# Mutating a minibinder against NirD

The target is the nitrite reductase small subunit NirD from Micrococcaceae.

Target sequence: MLGSADRGRAVTEGDTVSAEATQTAVQGPVEICTLDDLERDWGEVALVGQRQIAVFRMQDDTVYACDHADPNSGALVMARGIVGETVDGVPTLASPLYKEVYDLRDGSCRTGADFTLPVHKVSVEDGRVLVELGA

Starting minibinder: MYKKKPKKGDILIKKIDYGDITVEFWKNSKGKIYFILYDKKRGFSFMISIILVGTSEEDLEKQIEKDKKGFLELIKSQ

The predicted pose of the binder on its target:
Amino acid sequence: MLGSADRGRAVTEGDTVSAEATQTAVQGPVEICTLDDLERDWGEVALVGQRQIAVFRMQDDTVYACDHADPNSGALVMARGIVGETVDGVPTLASPLYKEVYDLRDGSCRTGADFTLPVHKVSVEDGRVLVELGA
Amino acid sequence: MYKKKPKKGDILIKKIDYGDITVEFWKNSKGKIYFILYDKKRGFSFMISIILVGTSEEDLEKQIEKDKKGFLELIKSQ
């Protein structure tokens, strides 16, 4: 018999567990800047982990964020797009390359193309801009 | 179309030459990073600032190197 199998225990250290969390899985809000760091109606890029996002402070100080990559081509350009607002108050972002216009609340393309612009949840707390990366 | 240049006193961090285009990364006096994408044939350039969150300047360079095709497309669309 085997008496007590004395293999103390399986070596479990192969899990540098926290290490792979660093591949920027969405893990809750991350502070990227302050509201004062953002010029109104102007796109700013933030590199959060390995994901580049475009951040826009609107005239009413609402802040939106989306991927910096253009859904059409993958080019990192969306912070150079033009923000706008429909007559019904929908915030929009026009691509600088292809003129597609996206709803900044949900990323849907308003101009009929089958592209979706990934958008991210943004909050402003005590003047701090916090972004929660989406899927 | 416009021409952008770094502000006097800013510090050049890195310059990457892609043949007909050059990307320069600069740091201003407040520590903010920006880059200038320059088309050497046309004399055209523009600037994009980048906020780094949990990443190093070296990691930024590697990230931008992956985006070379995007920079070329952006320049050609101008």

All structures and binding effects here were predicted by evaluating computer-built interfaces; none was measured.

## 1. T55I/D67Q/S77L

In the starting binder, the first reference, loop residue Thr55 lay against target Leu47 and Gly49. On the binder's helix, Asp67 touched target Leu76 and Ser77 grazed target Leu97.

With these mutations, predicted association seemed to hold, and the reference stayed. Gln67 hydrogen-bonded to target Gln52 and Leu77 reached target Pro96, but contacts lost by Ile55 and the binder's fourth strand may have offset the gains.

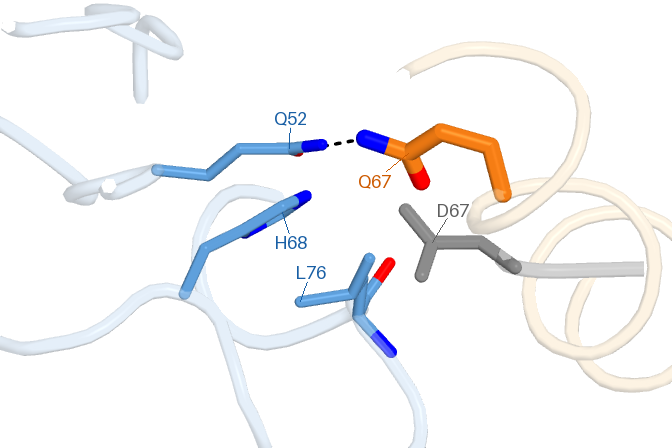
D67Q near target Gln52, His68 and Leu76, with the old side chain gray, the new one orange and target residues blue. In every panel, a dashed line is a polar contact in that particular model; some don't hold up in repeat predictions, and the text doesn't count them.

## 2. F46R/I48V/I50D/Q63S

On that strand, Phe46 met target Arg80, Ile50 met target Val45, and Ile48 met both. Helix residue Gln63 hydrogen-bonded to the backbone of target Gln50.

Predicted affinity was compromised, and the mutant was dropped. It could not be placed reliably. Plausibly, Arg46 repelled the target's arginine and Asp50 put a charge against a nonpolar surface.

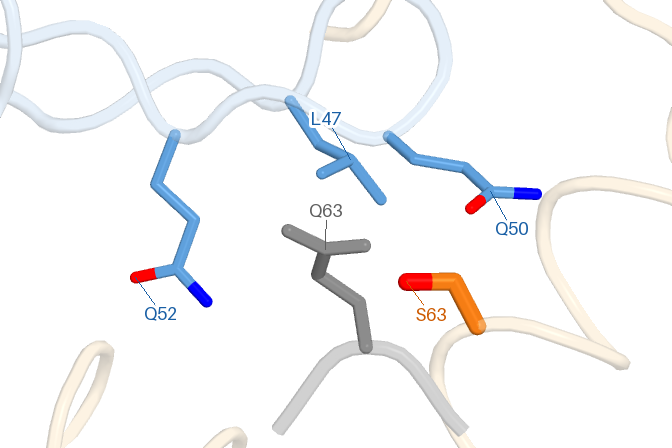
Q63S near target Leu47, Gln50 and Gln52.

## 3. I48L/L52Q/L60I/I64H

Binder Ile48 touched target Val45 and Arg80, Leu52 and Leu60 both rested on target Leu47, and Ile64 brushed target Gln52.

The modelled complex appeared less stable than the reference, which was kept. No dependable arrangement emerged. Changing both leucines may have disrupted the hydrophobic cover over target Leu47.

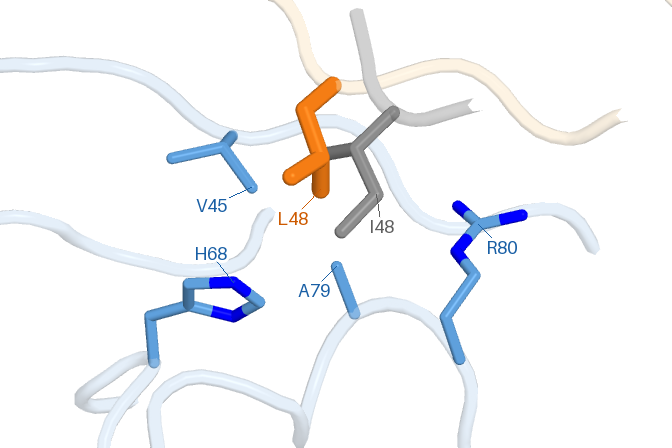
I48L near target Val45, His68, Ala79 and Arg80.

## 4. K32Q/L52W/L74F

Binder Lys32 hardly reached target Asp37, while Leu52 contacted target Leu47 and Leu74 contacted target Val77.

These mutations weakened predicted binding and were discarded. The binder's position was uncertain; perhaps the aromatic rings fitted poorly where leucines had sat.

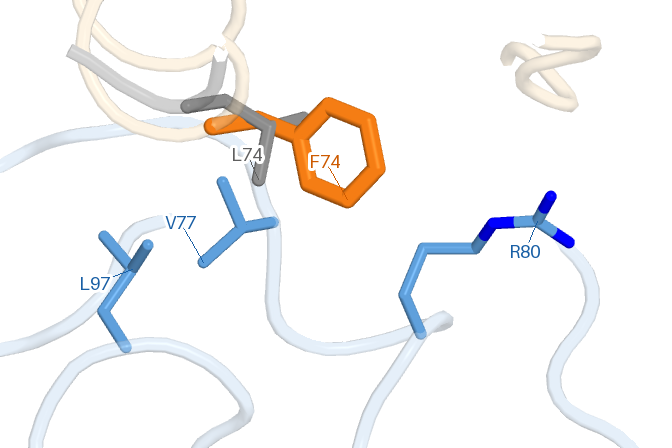
L74F near target Val77, Arg80 and Leu97, with the mutant superimposed on the reference pose.

## 5. Y2H/I48L/I51D/T55A

Binder Ile51 lay against target Cys33, Glu44 and Ala46, pairing its backbone with target Val45 and Leu47. Ile48 and Thr55 had their original contacts, and Tyr2 had no lasting partner.

This mutant was expected to underperform the reference and was set aside. It lacked a credible pose. I51D is the natural suspect, since aspartate favors strands poorly and would bring negative charge near target Glu44.

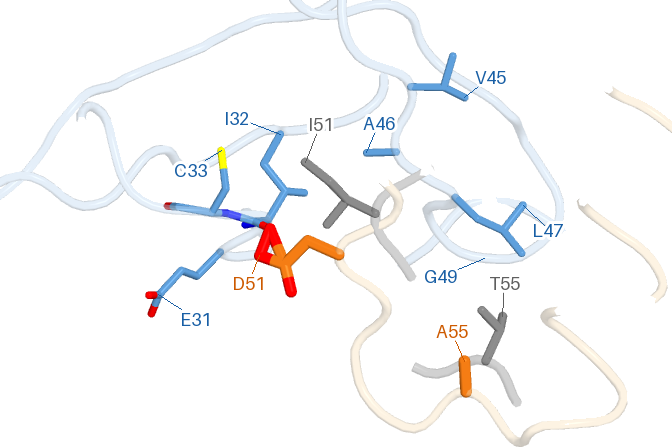
I51D/T55A near target Ile32, Cys33, Val45, Ala46, Leu47 and Gly49.

## 6. M1Q/S49N/T55A/E73M

Binder Met1 made no persistent contact, Ser49 hydrogen-bonded to target Glu44, and Thr55 touched target Leu47 and Gly49. Glu73 only skimmed target Ser73, Leu97 and Tyr98.

Predicted association improved greatly, making this the new reference. Asn49 and Ala55 preserved their predecessors' contacts, while Met73 settled against target Ser73, Ala75 and Leu97. Binder Leu74 also reached target Arg80. Replacing a charge with a flexible hydrophobic chain probably suited this patch, although E73M was not tested alone.

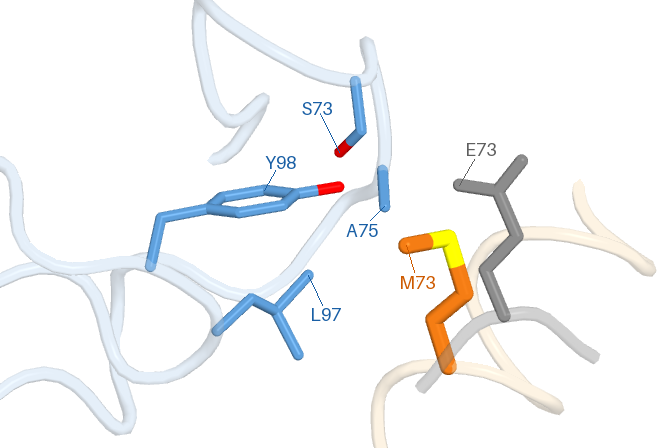
E73M near target Ser73, Ala75, Leu97 and Tyr98.

## 7. I51M/L52Q/V53A

Binder Ile51 and Val53 paired with the target backbone from Val45 to Gly49, with Leu52 between them on target Leu47. Val53's side chain met target Val30, Ile32 and Val48.

Predicted affinity was severely compromised, so the reference remained. No reliable pose was found. Losing two β-branched residues, which favor extended backbones, may have undermined both pairing and packing.

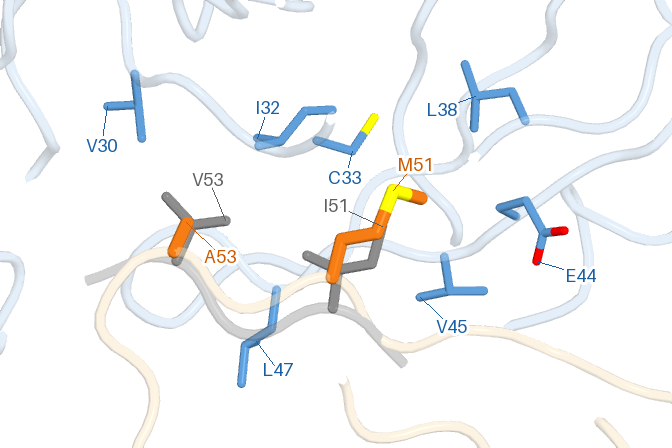
I51M/V53A near target Val30, Ile32, Cys33, Val45 and Leu47.

## 8. T22S/F46M/Q63N

Binder Thr22 had no regular partner, Phe46 lay on target Arg80, and Gln63 hydrogen-bonded to target Gln52 and the Gln50 backbone.

The modelled complex appeared about as stable as the reference and did not replace it. Met46 still covered the arginine, suggesting that a ring is unnecessary there. The shorter Asn63 kept the bond to target Gln52.

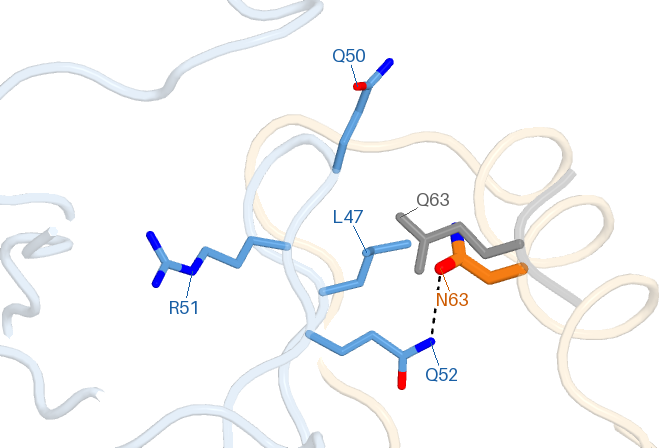
Q63N near target Leu47, Gln50, Arg51 and Gln52.

## 9. I51K/V53Q/D59Q/M73H

Binder Ile51 and Val53 held the strand pairing, Asp59 grazed target Leu47 and Gln50, and Met73 covered target Ser73, Ala75 and Leu97.

The mutations sharply weakened predicted binding and were not retained. The binder found no convincing placement, probably because polar side chains replaced hydrophobic ones at both ends of the interface.

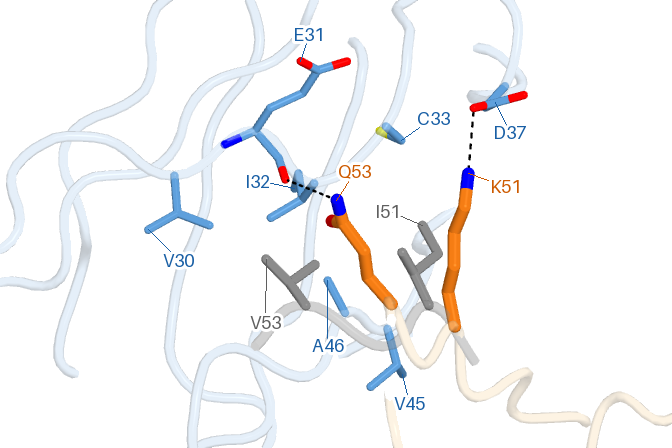
I51K/V53Q near target Val30, Ile32, Cys33, Val45 and Ala46.

## 10. Y2H/G54N/S77L

Binder Tyr2 had no stable contact, Gly54 barely met target Gly49, and Ser77 now touched target Pro96.

This mutant was predicted to outbind the reference and took its place. Leu77 spanned target Pro96 and Leu97, Asn54 brushed target Val26, Val30 and Gly49, and binder Lys69 reached target Ala75. His2 remained unengaged. Extra hydrophobic burial may have helped, though S77L had brought no net gain with different companions in mutant 1.

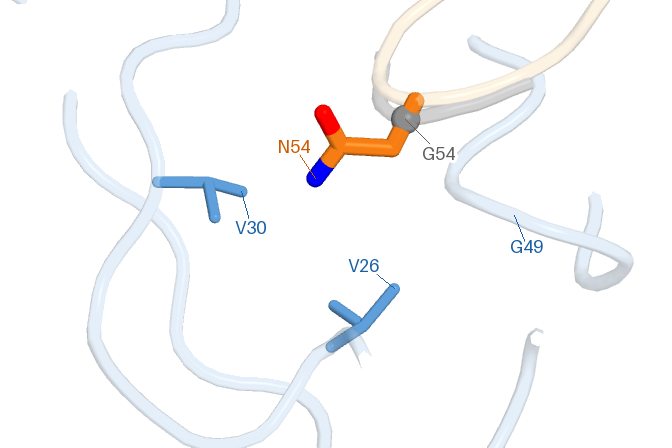
G54N near target Val26, Val30 and Gly49.

## 11. L60K/Q63S/D67I/M73V

Along the binder's helix, Leu60 and Gln63 touched target Leu47, with Gln63 also bonding to target Gln50 and Gln52. Asp67 met target Leu76, and Met73 met target Leu97.

Predicted association deteriorated markedly, and the reference stood. With no trustworthy pose, the cause is uncertain. Lysine may have suited the hydrophobic contact poorly, and serine and valine may have lacked reach.

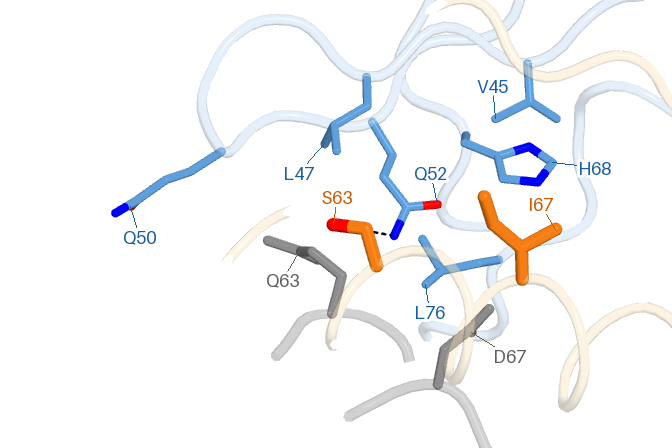
Q63S/D67I near target Leu47, Gln50, Gln52 and Leu76.

## 12. I51V/L52H/A55L

Binder Ile51 contacted target Cys33, Glu44 and Ala46 and paired with target Val45 and Leu47. Leu52 and Ala55 both touched target Leu47, and Ala55 also met target Gly49.

Predicted affinity was compromised, and the mutant was dropped. The binder shifted: Val51 moved to target Ile32 and lost its backbone bond to target Val45, His52 barely reached target Leu47, and Leu55 met target Leu47 and Gln50. A new salt bridge from binder Lys4 to target Glu44 apparently could not offset the poorer pairing.

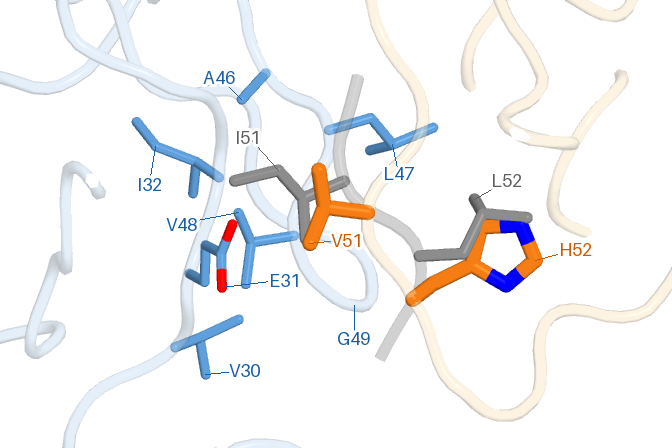
I51V/L52H near target Ile32, Ala46, Leu47 and Gly49, with the reference binder superimposed on the new pose.

## 13. K7E/I48L/D67S

Binder Lys7 had no consistent partner, Ile48 now only grazed target Val45, and Asp67 rested on target Leu76.

The modelled complex appeared more stable, and this mutant became the reference. Leu48 restored packing on target Val45, and Ser67 hydrogen-bonded to target Gln52. Binder Lys66 took over target Leu76, while His2 engaged target Glu39 and Trp42. Any of these could have contributed. I48L, also present in mutants 3 and 5, was evidently tolerable in this company.

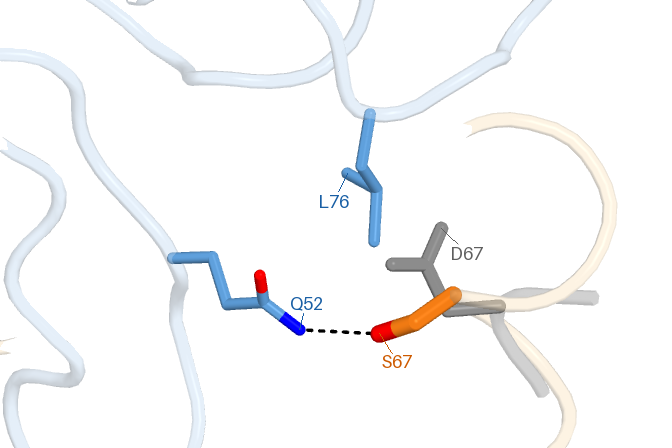
D67S near target Gln52 and Leu76.

## 14. E24S/M47V/Q63N

Binder Glu24 made no lasting contact and Met47 skimmed target Arg80. Gln63 touched target Leu47 and bonded to target Gln50 and Gln52.

The mutations left predicted binding essentially as it was and were not adopted. Val47 had no steady partner. Asn63 lost the bond to target Gln50, but binder Asp59 formed one, perhaps compensating.

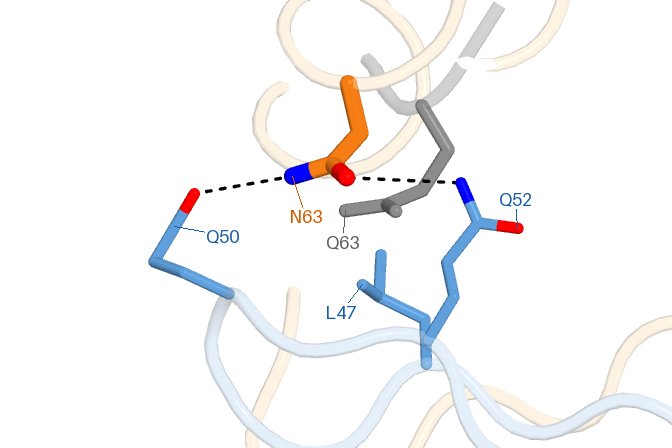
Q63N near target Leu47, Gln50 and Gln52.

## 15. I36Y/S56T/Q63N

Neither binder Ile36 nor Ser56 engaged the target steadily, whereas Gln63 met target Leu47, Gln50 and Gln52.

This mutant was expected to track the reference closely, so the reference stayed. Tyr36 and Thr56 remained uninvolved, and Asn63 bonded to target Gln50. Either amide seemed adequate at position 63.

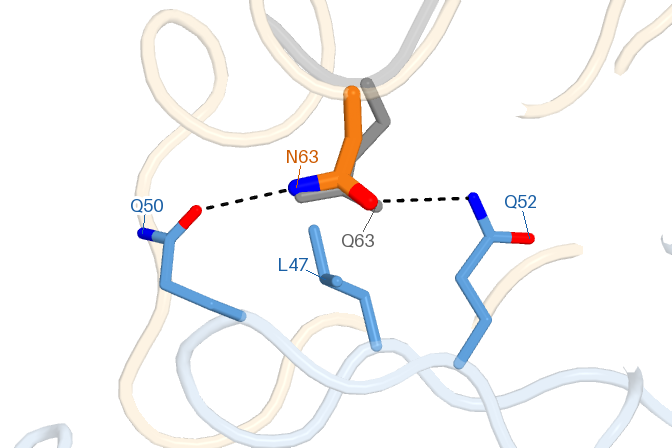
Q63N beside target Leu47, Gln50 and Gln52.

## 16. F46A/V53I/D59E

Binder Phe46 covered target Arg80, and Asp59 grazed target Leu47. Val53 nestled among target Val30, Ile32 and Val48, its backbone bonded to target Leu47 and Gly49.

Predicted association deteriorated steeply, and the mutant was discarded. Ala46 lost the arginine, and Glu59 stayed peripheral. Ile53 kept only target Ile32 and lost its backbone bonds, suggesting that even one extra carbon crowded this site.

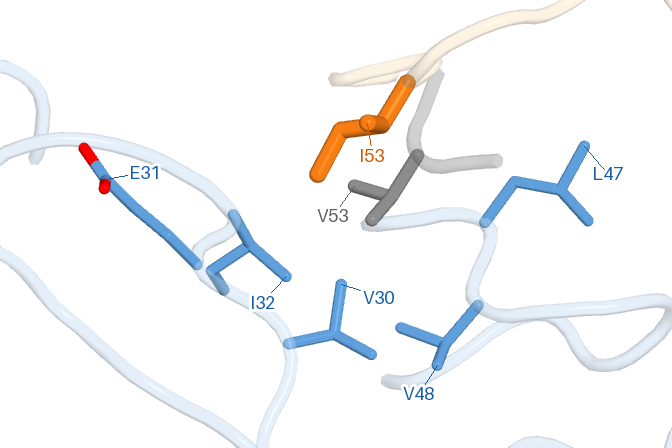
V53I near target Val30, Ile32, Leu47 and Val48.

## 17. N49K/V53W/L74D

Binder Asn49 brushed target Glu44 and Val45, Val53 held its backbone pairing, and Leu74 lay on target Val77 and Arg80.

Predicted affinity was badly compromised, leaving the reference in place. In a shifted pose, Lys49 bonded to the backbone of target Gly43, and Asp74 formed a salt bridge with target Arg80 but left target Val77. Trp53 lay on target Cys33 without backbone pairing, probably too bulky for valine's place.

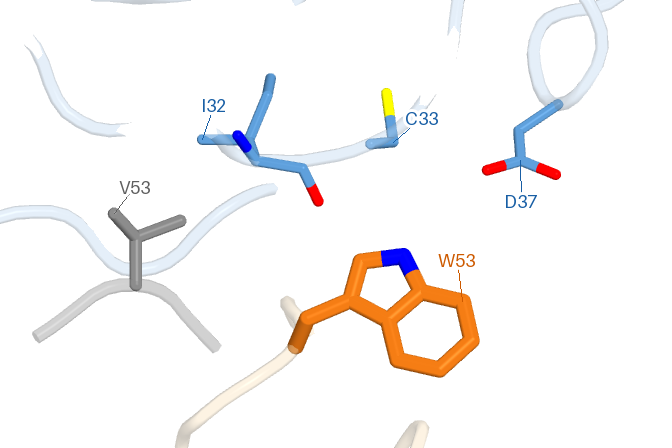
V53W near target Ile32, Cys33 and Asp37, with the reference binder superimposed on the new pose.

## 18. R42N/L48I/V53I/L60I

Binder Arg42 had no steady contact, Leu48 touched target Val45, Val53 paired with target Leu47 and Gly49, and Leu60 rested on target Leu47.

The modelled complex appeared far less stable, and the mutant was not kept. The binder moved, with Ile48 making a backbone bond to target Arg80 and Ile60 losing contact. Ile53 again lost its pairing and barely touched target Ile32, reinforcing the suspicion of a tight fit.

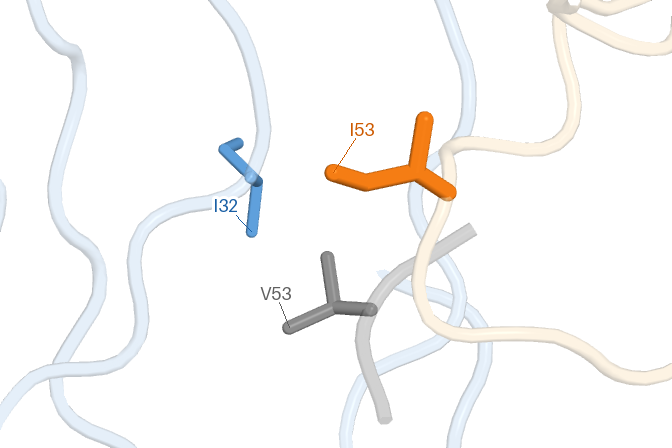
V53I near target Ile32, with the reference binder superimposed on the new pose.

## What the predictions favor

The best design was mutant 13, which accumulated M1Q/Y2H/K7E/I48L/S49N/G54N/T55A/D67S/E73M/S77L. It had a confidently modelled interface and was predicted to bind far better than the starting binder.

Its sequence: QHKKKPEKGDILIKKIDYGDITVEFWKNSKGKIYFILYDKKRGFSFMLNIILVNASEEDLEKQIEKSKKGFLMLIKLQ

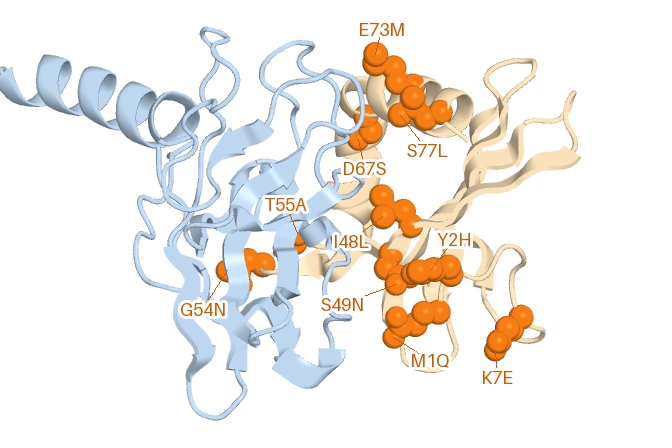
The whole final complex, with the target pale blue, the binder pale orange and side chains that differ from the start as orange spheres.

The predictions favor a binder strand paired with the target backbone from Val45 to Gly49. Binder Ile51 and Val53 carry that pairing, while Leu52 and Leu60 cover target Leu47. Every mutant altering any of these four fared worse, although always alongside other mutations. Nearby, the models favor hydrophobic residues at binder positions 48 and 50 against target Val45, and phenylalanine or methionine at 46 against target Arg80.

On the binder's helix, they favor Met73, Leu74 and Leu77 against target Val77, Pro96 and Leu97. Polar groups fit near target Gln50 and Gln52, with an amide at binder position 63 and serine at 67.

The predictions argue against charges at the binder's hydrophobic contacts, against enlarging or shrinking Val53, and against trading strand pairing for a salt bridge.